The target was the putative beta-neurotoxin RjAa17f from Rhopalurus junceus.

Target sequence: KEGYPMGRNGCKIPCAINDNICKTECQAKWKQSDGYCYSPGMSCYCTNLPEDAEVWDFSNIKCRG

Starting antibody Fv: VH: QITLKESGPTLVKPTQTLTLTCTFSGFSMTTIPVMVSWIRQPPGKALEWLASIWWNDDKYNNPSLKSRLTVTKDTSKNQVVLTMTNMDPVDTATYYCARSQEMNIPGLAFDVWGQGTLVTVSS VL: DIQMTQSPSSLSTSVGDRVTITCRASQGIRKHLAWYQQKPGKAPKLLIYAASSLQSGVASRFSGSGSGTDFTFTISSLQPEDVATYFCQQDLDDPRTFGQGTKLEIK

In silico complex, binder last:
């Protein structure tokens, strides 16, 4: 499974171009995961997630600013 | 039905500032995570991304042109405005505005385009 | 900047033929690639996003594949209305960049 990880406020996690924080953020939530910064959206994206991972969903936005 | 339409001058003299307005309907830039971008295409040449503005007012300019470009929006009028300074004949192109919508999978391809407006830069 | 190189620059083929166009990125872009169709005097139309996902309302004869640096766009059976220029575009990184285009004609 893949998806945008959420911070405590339900929002996507911001990132800067070519930084390693997204891998760290993904692995903090899911040990076996990987991650990268999607630069046009400036948001972290996680890969290799467990099937029950809760990820950001554009059809049910929980972000509380 | 989602539409975008570019408006502004079609003839500009060298050194002048170009201002183009993109007026859109069928979506809002207030609550939906959408992005509007400006792209140009010189006659017979490849498309070139110029600038983008997000619903939350985050802005991004092509680094090769960034000092010349300003992008703003007026969400109450459903408009995005591009300002490009110091126009030169090489900037002659068709200028498009286009929409991208954020989805669960990363991808900000341009899913709806305006018809484009040809801007000619000559004395 | 990520450069996108298309091949071929032009292609002339017959109705019903299989058409293949390739796009190469100067560095890995995972699956962040889109394909567009542009007819003369018209704006581009999105056909394929995320390398292989078909845009809503687009005919099933269009397909895309690949990841990393090498991508392929295919028309399974060319129709007369498919005469156009086709562009790839990477959307992994800014500046987002486009291929130079492939002009498709019917002989």
């Amino acid at each position: 499974k893949e998806g945008y990880p959420m911070g405590r406020n339900g929002c996507k996690i911001p990132c800067a171009i070519n930084d390693n924080i997204c891998k760290t953020e993904c692995q903090a939530k899911w040990k076996q995961s990987d991650g990268y910064c999607y630069s046009p959206g400036m948001s972290c994206y996680c890969t290799n997630l467990p099937e029950d991972a809760e990820v950001w969903d554009f059809s049910n936005i929980k972000c509380r600013g | 039905q989602i539409t975008l339409k570019e408006s502004g001058p079609t003839l500009v003299k060298p050194t002048q500032t170009l201002t183009l307005t993109c007026t859109f309907s069928g979506f809002s830039m207030t609550t939906i995570p959408v992005m509007v971008s400006w792209i140009r295409q010189p006659p017979g040449k490849a498309l070139e991304w110029l600038a983008s503005i997000w619903w939350n007012d985050d802005k991004y300019n092509n680094p090769s042109l960034k000092s010349r470009l300003t992008v703003t929006k007026d969400t109450s009028k459903n408009q995005v405005v591009l300002t490009m300074t110091n126009m030169d004949p090489v900037d002659t192109a068709t200028y498009y505005c286009a929409r991208s919508q954020e989805m669960n999978i990363p991808g900000l391809a341009f899913d709806v385009w305006g018809q484009g407006t040809l801007v000619t830069v000559s004395s | 900047d990520i450069q996108m190189t298309q091949s071929p620059s032009s292609l002339s083929t017959s109705v019903g033929d299989r058409v293949t166009i390739t796009c190469r990125a100067s560095q890995g872009i995972r699956k962040h690639l889109a394909w567009y169709q542009q007819k003369p005097g018209k704006a581009p139309k999105l056909l394929i996003y995320a390398a292989s996902s078909l845009q809503s309302g687009v005919a099933s004869r269009f397909s895309g594949s690949g990841s990393g640096t090498d991508f392929t766009f295919t028309i399974s059976s060319l129709q007369p209305e498919d005469v156009a220029t086709y562009f790839c575009q990477q959307d992994l990184d800014d500046p987002r960049t486009f291929g130079q285009g492939t002009k498709l004609e019917i002989k």

All structures and effects on binding described here were predicted by computation, and none was measured.

The first round made the replacement L:R30Y in CDR-L1 (H: and L: mark the binder's heavy and light chains, target residues have no prefix, and each chain is numbered sequentially). Predicted binding stayed about the same. The arginine had rested against the target's Tyr36, and the tyrosine did likewise. Both side chains offer a flat group that can lie against a ring, which may explain the even trade. L:Arg30 was retained.

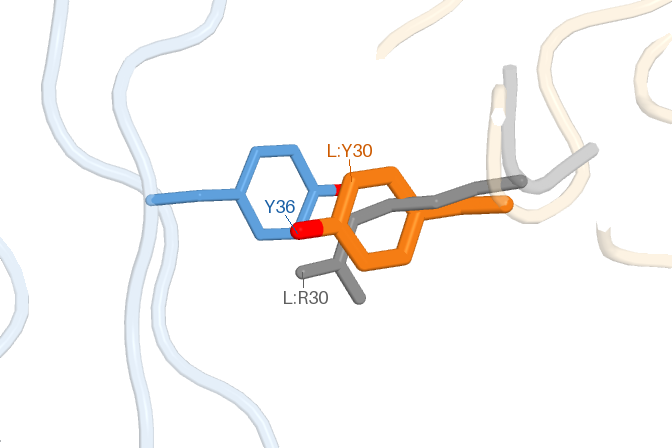
L:R30Y beside target Tyr36, with the old side chain in gray, the new one in orange and the target residue in blue. Dashes in these pictures mark polar contacts in a single prediction; the description keeps to bonds found in a majority of the models.

Round two, L:D94Y in CDR-L3, brought a predicted gain. The aspartate had only grazed Pro40, in a short helix of the target, whereas the tyrosine lay against that proline and hydrogen-bonded to its backbone. Aromatic rings pair well with proline, and tyrosine also carries a hydroxyl that can donate a hydrogen bond, so it probably suited this spot better than a short, charged side chain. This variant became the best design so far.

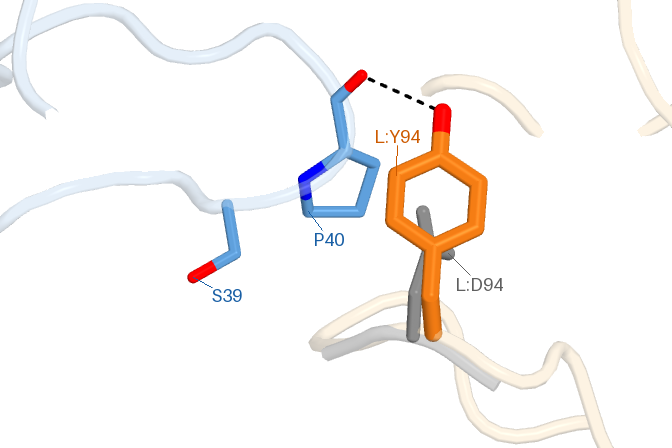
L:D94Y with target residues Ser39 and Pro40.

With H:P33D in CDR-H1, the modelled interface improved. In the best design so far, the proline had made only a glancing contact with Ile61, while the aspartate formed a salt bridge with Lys12. Other contacts shifted too: H:Ile32 settled against Trp56, H:Trp54 against Pro40 and H:Glu102 against Tyr4, and H:Asn104 lost its hydrogen bond to Asp57. The charge pair is the simplest explanation, although removing a rigid proline may also have let the loops adjust. The replacement was carried forward.

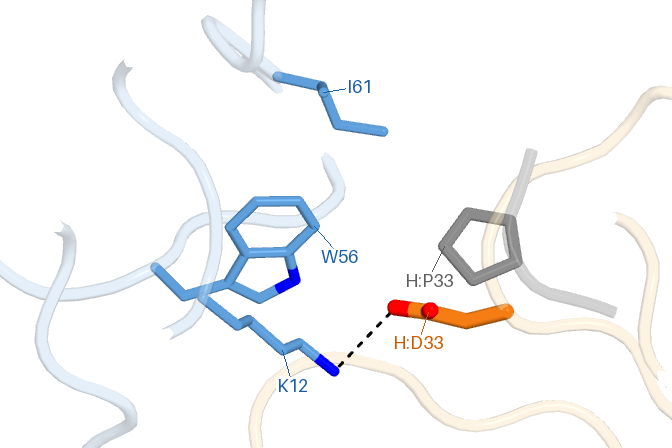
H:P33D with target residues Lys12, Trp56 and Ile61.

Round four tried L:D93G in CDR-L3 and left the prediction essentially unchanged. This aspartate had hydrogen-bonded to Ser39 in the starting design, but by now it merely brushed Ser39 and Pro40. Glycine kept a faint contact with Pro40, and nearby L:Arg96 came away from that proline. Since the whole side chain could go without a clear cost, L:Asp93 seemed to contribute little. The glycine was not adopted.

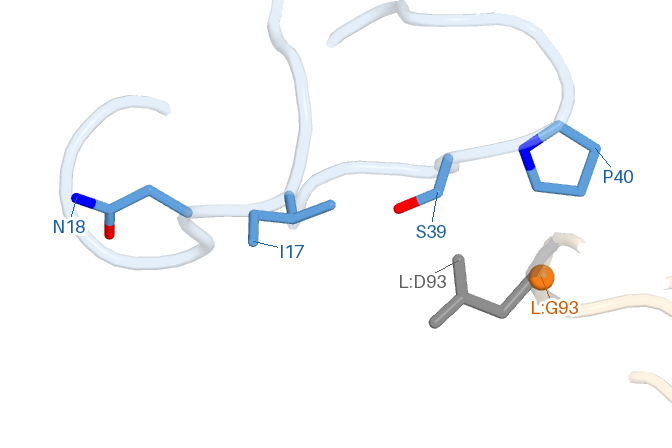
L:D93G with target residues Ile17, Asn18, Ser39 and Pro40.

Serine at the same position, L:D93S, gave neither a predicted gain nor a loss. Like glycine, it only skimmed Pro40, and the contact between L:Arg96 and Pro40 again disappeared. A small hydroxyl might have paired with Ser39, but no such bond formed in the model. The aspartate stayed.

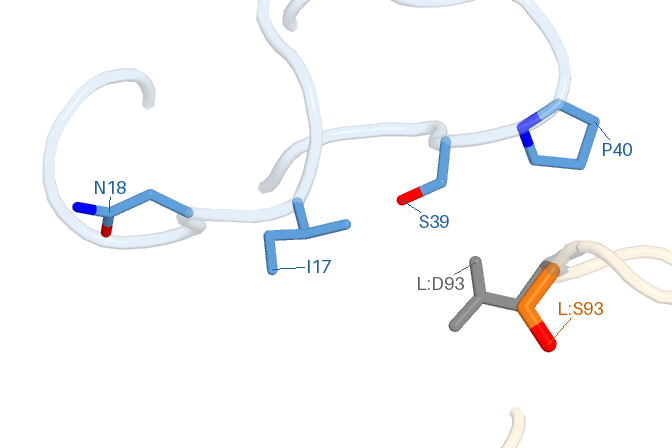
L:D93S near Ile17, Asn18, Ser39 and Pro40 of the target.

In round six, L:D93E, the modelled interface held level. Glutamate preserved the negative charge and added one methylene of reach, yet it made the same marginal contacts with Ser39 and Pro40 as aspartate. The extra length evidently found no new partner, and the best design so far was unchanged.

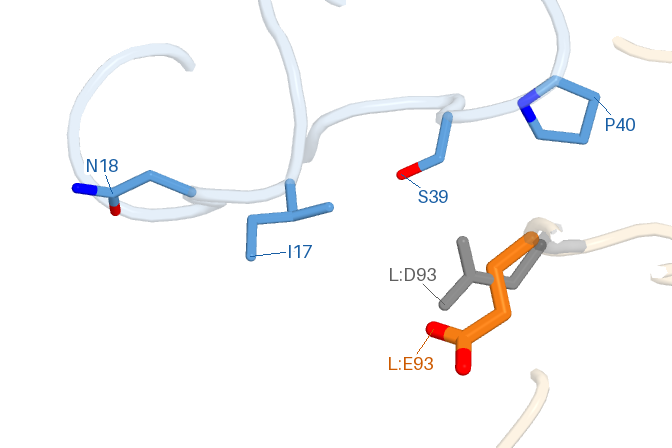
L:D93E alongside target Ile17, Asn18, Ser39 and Pro40.

Round seven introduced H:L108I in CDR-H3, with no appreciable effect on predicted binding. The leucine had touched both Tyr38 and Pro40, and its backbone had hydrogen-bonded to Tyr38. Isoleucine, the same size but branched closer to the backbone, kept only the Pro40 contact. Meanwhile H:Trp54 gained a hydrogen bond to the backbone of Pro40, which may have offset what was lost at Tyr38. Leucine was retained.

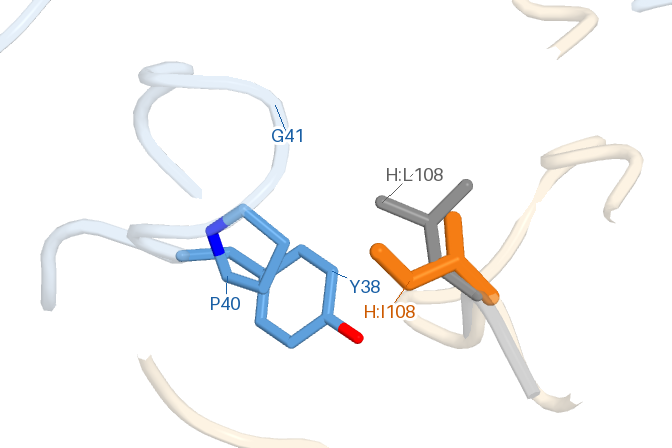
H:L108I with target residues Tyr38, Pro40 and Gly41.

The replacement L:R96F in CDR-L3 produced a predicted gain. Both the old and the new side chain sat against Pro40, and the hydrogen bonds to Tyr38 from the H:Leu108 backbone and the L:Asp91 side chain dropped out, so the contacts alone did not explain the result. Plausibly, a nonpolar ring made a better partner for proline than arginine, whose charge is costly to shield from water. L:Phe96 joined L:Tyr94 and H:Asp33 in the best design so far.

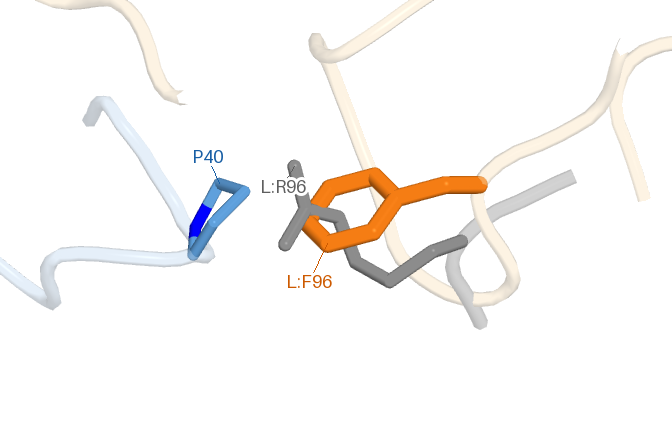
L:R96F beside target Pro40.

Round nine changed that residue again, with L:F96M, and the modelled interface deteriorated. Where phenylalanine had leaned on Pro40, methionine found no consistent contact with the target. Being hydrophobic was apparently not enough here, and a broad, rigid ring probably met the proline more reliably than a slender, flexible chain. Phenylalanine stayed.

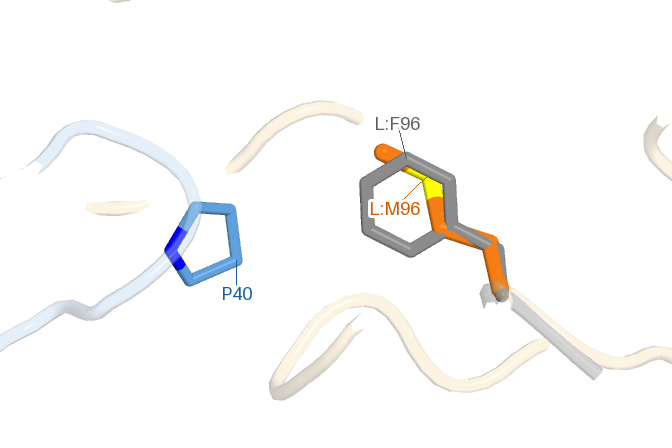
L:F96M beside target Pro40.

Back in CDR-L1, L:R30K made no real difference to predicted binding. Lysine lay along Tyr36 as arginine had, offering a similar positive charge on a long aliphatic stem. Together with the earlier tyrosine variant, this suggested that the contact needed neither arginine's guanidinium group nor a charge at all. The replacement was not carried forward.

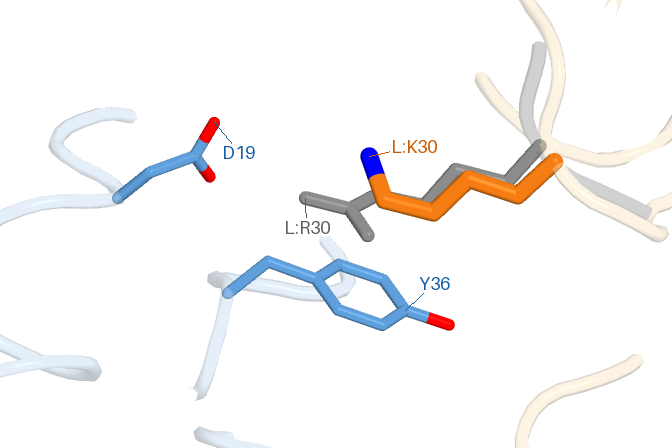
L:R30K with target residues Asp19 and Tyr36.

Tryptophan at that position, L:R30W, led to a predicted loss. The arginine's contact with Tyr36 vanished, and the tryptophan made no lasting contact in its place. Aromatic character was unlikely to be the trouble, because tyrosine had been tolerated. More likely, the larger double ring could not settle where the other three side chains had met Tyr36. L:Arg30 remained.

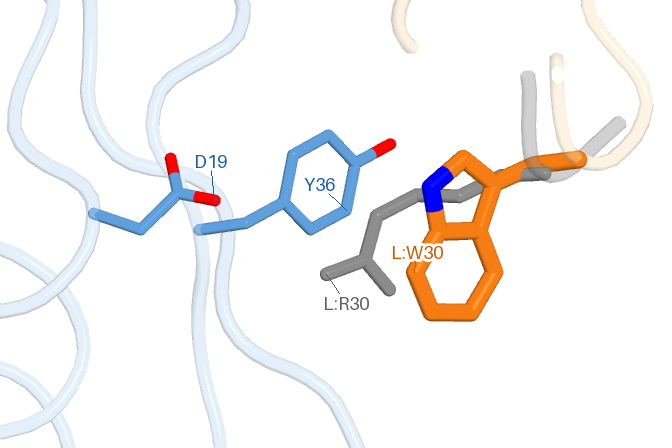
L:R30W near Asp19 and Tyr36 of the target.

Round twelve tested H:G107F in CDR-H3, and the modelled interface neither improved nor deteriorated. The glycine backbone had hydrogen-bonded to Tyr38 in the starting design, but at this stage the residue only skirted it. Phenylalanine did no more, despite its size. The position seemed to have room for a large side chain without offering it a useful surface, and the replacement was set aside.

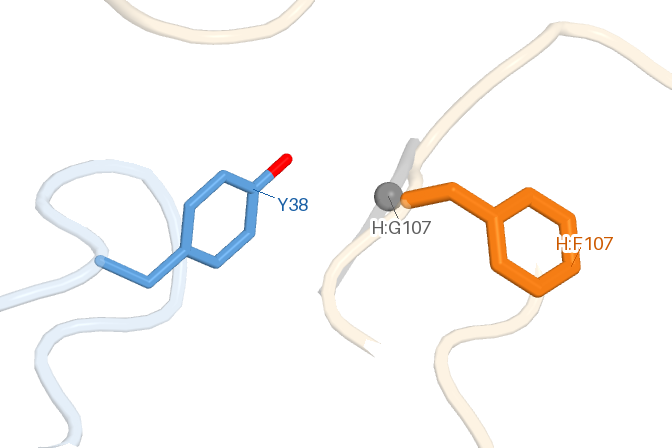
H:G107F beside target Tyr38.

With L:D93V in CDR-L3, the prediction stayed where it was. Valine kept a slight touch on Pro40 and gave up the aspartate's equally slight one on Ser39. Glycine, serine, glutamate and valine had now all performed like aspartate, as expected of a position at the rim of an interface. L:Asp93 was left in place.

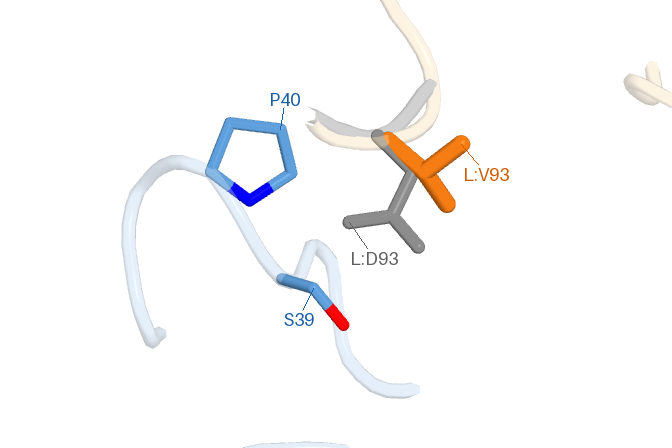
L:D93V with target residues Ser39 and Pro40.

Round fourteen, H:P106M in CDR-H3, gave a predicted loss. The proline had nestled among Tyr4, Tyr38 and Tyr45. Methionine kept only Tyr45, to which it added a hydrogen bond from its backbone, and elsewhere L:His32 came to rest against Tyr36. These additions apparently did not make up for leaving Tyr4 and Tyr38. Proline's compact ring probably fitted the aromatic cluster while also restraining the loop, and it was retained.

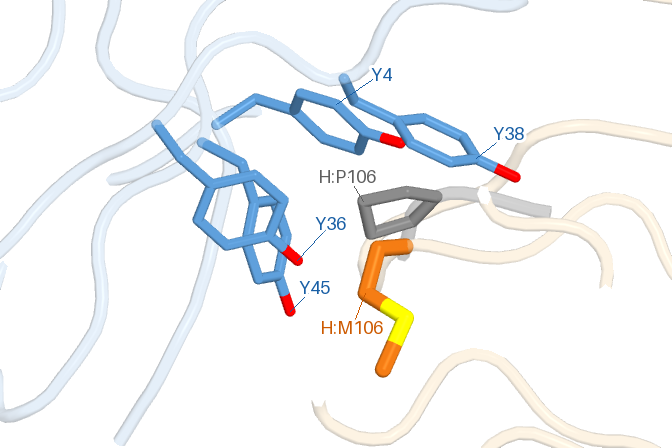
H:P106M with target residues Tyr4, Tyr36, Tyr38 and Tyr45.

After L:Y94P in CDR-L3, the modelled interface deteriorated. The tyrosine's close contact with Pro40 and its hydrogen bond to that residue's backbone gave way to a passing touch, much like that of the original aspartate. H:Trp54 gained a hydrogen bond to the Pro40 backbone and L:Leu92 met Tyr38, but this did not restore the prediction. Both shorter residues had thus fared worse than tyrosine, supporting the inference that its reach, ring and hydroxyl were useful together. L:Tyr94 stayed.

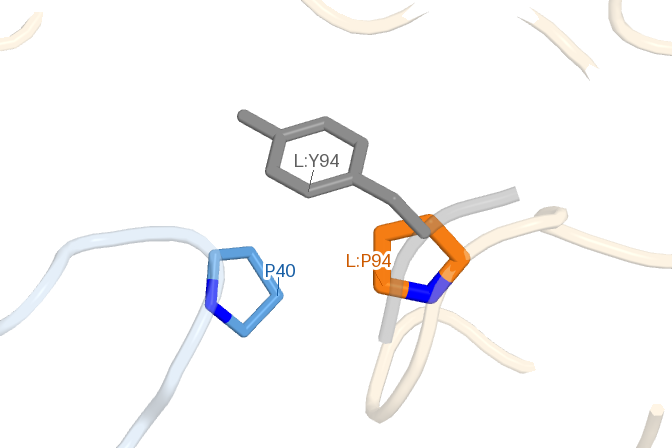
L:Y94P beside target Pro40.

Round sixteen made the replacement H:G107S in CDR-H3 and yielded a predicted gain. Serine, like glycine, hardly met Tyr38, so its own contacts offered no explanation. L:His32 gained a contact with Tyr36, which may have helped, although the same contact had not rescued H:P106M. Perhaps a small polar side chain favored a useful loop shape in a way that neither glycine nor bulky phenylalanine did. This variant became the best design so far.

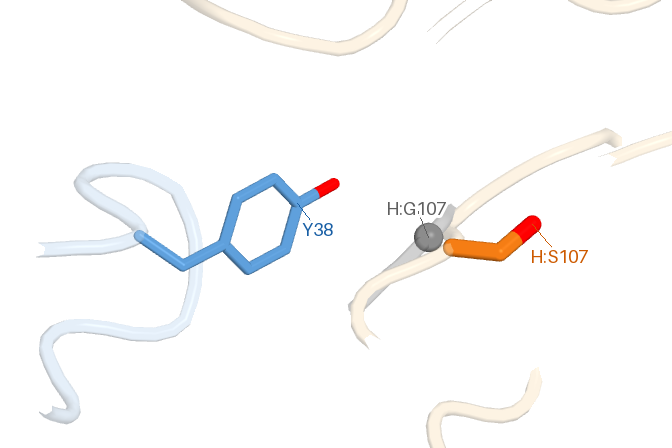
H:G107S beside target Tyr38.

In round seventeen, H:P106W caused a large predicted loss. Tryptophan still touched Tyr4, Tyr38 and Tyr45, as proline had, but the surrounding contacts changed. The backbone hydrogen bonds from H:Met103 to Trp56 and from H:Ile105 to Tyr4 were lost, as was the packing of L:His32 against Tyr36. In exchange, H:Glu102 formed a salt bridge with Lys12, H:Asn104 hydrogen-bonded to Asp57, and L:Asp93 to Ser39. The bulky ring, or the loss of proline's restraint, probably disturbed how CDR-H3 lay on the target, at a cost the new polar contacts could not repay. Proline was kept.

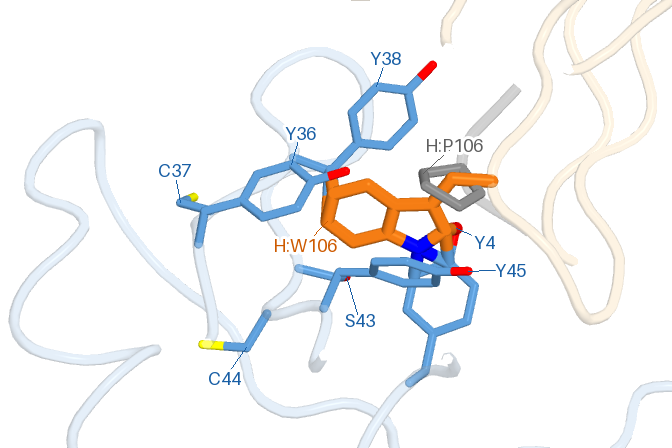
H:P106W with nearby target residues, including Tyr4, Tyr36, Tyr38 and Tyr45.

The best design overall was the one from round sixteen, which combined H:P33D, H:G107S, L:D94Y and L:R96F. It showed a large predicted gain over the starting design, and its interface was modelled with confidence.

Final sequence: VH: QITLKESGPTLVKPTQTLTLTCTFSGFSMTTIDVMVSWIRQPPGKALEWLASIWWNDDKYNNPSLKSRLTVTKDTSKNQVVLTMTNMDPVDTATYYCARSQEMNIPSLAFDVWGQGTLVTVSS VL: DIQMTQSPSSLSTSVGDRVTITCRASQGIRKHLAWYQQKPGKAPKLLIYAASSLQSGVASRFSGSGSGTDFTFTISSLQPEDVATYFCQQDLDYPFTFGQGTKLEIK

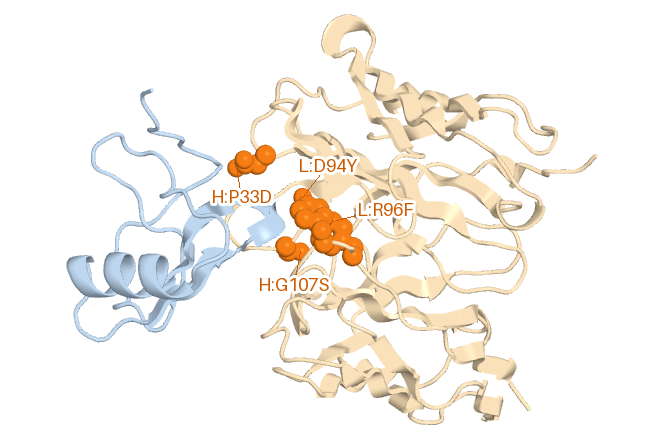
The whole final complex, with the target in pale blue, the binder in pale orange and the side chains that differ from the start as orange spheres.

Taken together, the predictions favored a binder that surrounded the target's Pro40 with aromatic rings and placed a proline of its own among the target's tyrosines. Around Pro40, that meant tyrosine at L:94, able both to meet the ring and to hydrogen-bond to the backbone, and phenylalanine at L:96, with H:Trp54 and H:Leu108 completing the patch. Among Tyr4, Tyr38 and Tyr45, it meant compact proline at H:106, followed by a small serine at H:107 whose benefit seemed indirect. The predictions also favored an acidic side chain at H:33, opposite Lys12.

Other contacts supported the final model but were never tested by replacement. H:Ile32, H:Gln101 and H:Met103 gathered around Phe58, and the CDR-H3 stretch from H:Glu102 to H:Ile105 hydrogen-bonded to Tyr4, Trp56 and Phe58. L:His32 and L:Asp91 supplied hydrogen bonds to Tyr36 and Tyr38, respectively.

There was latitude at L:93, which accepted every residue tried, at H:108, where isoleucine matched leucine, and at L:30, provided the side chain still reached Tyr36. The predictions argued against tryptophan at L:30, aspartate or proline at L:94, arginine or methionine at L:96, and methionine or, above all, tryptophan in place of H:Pro106.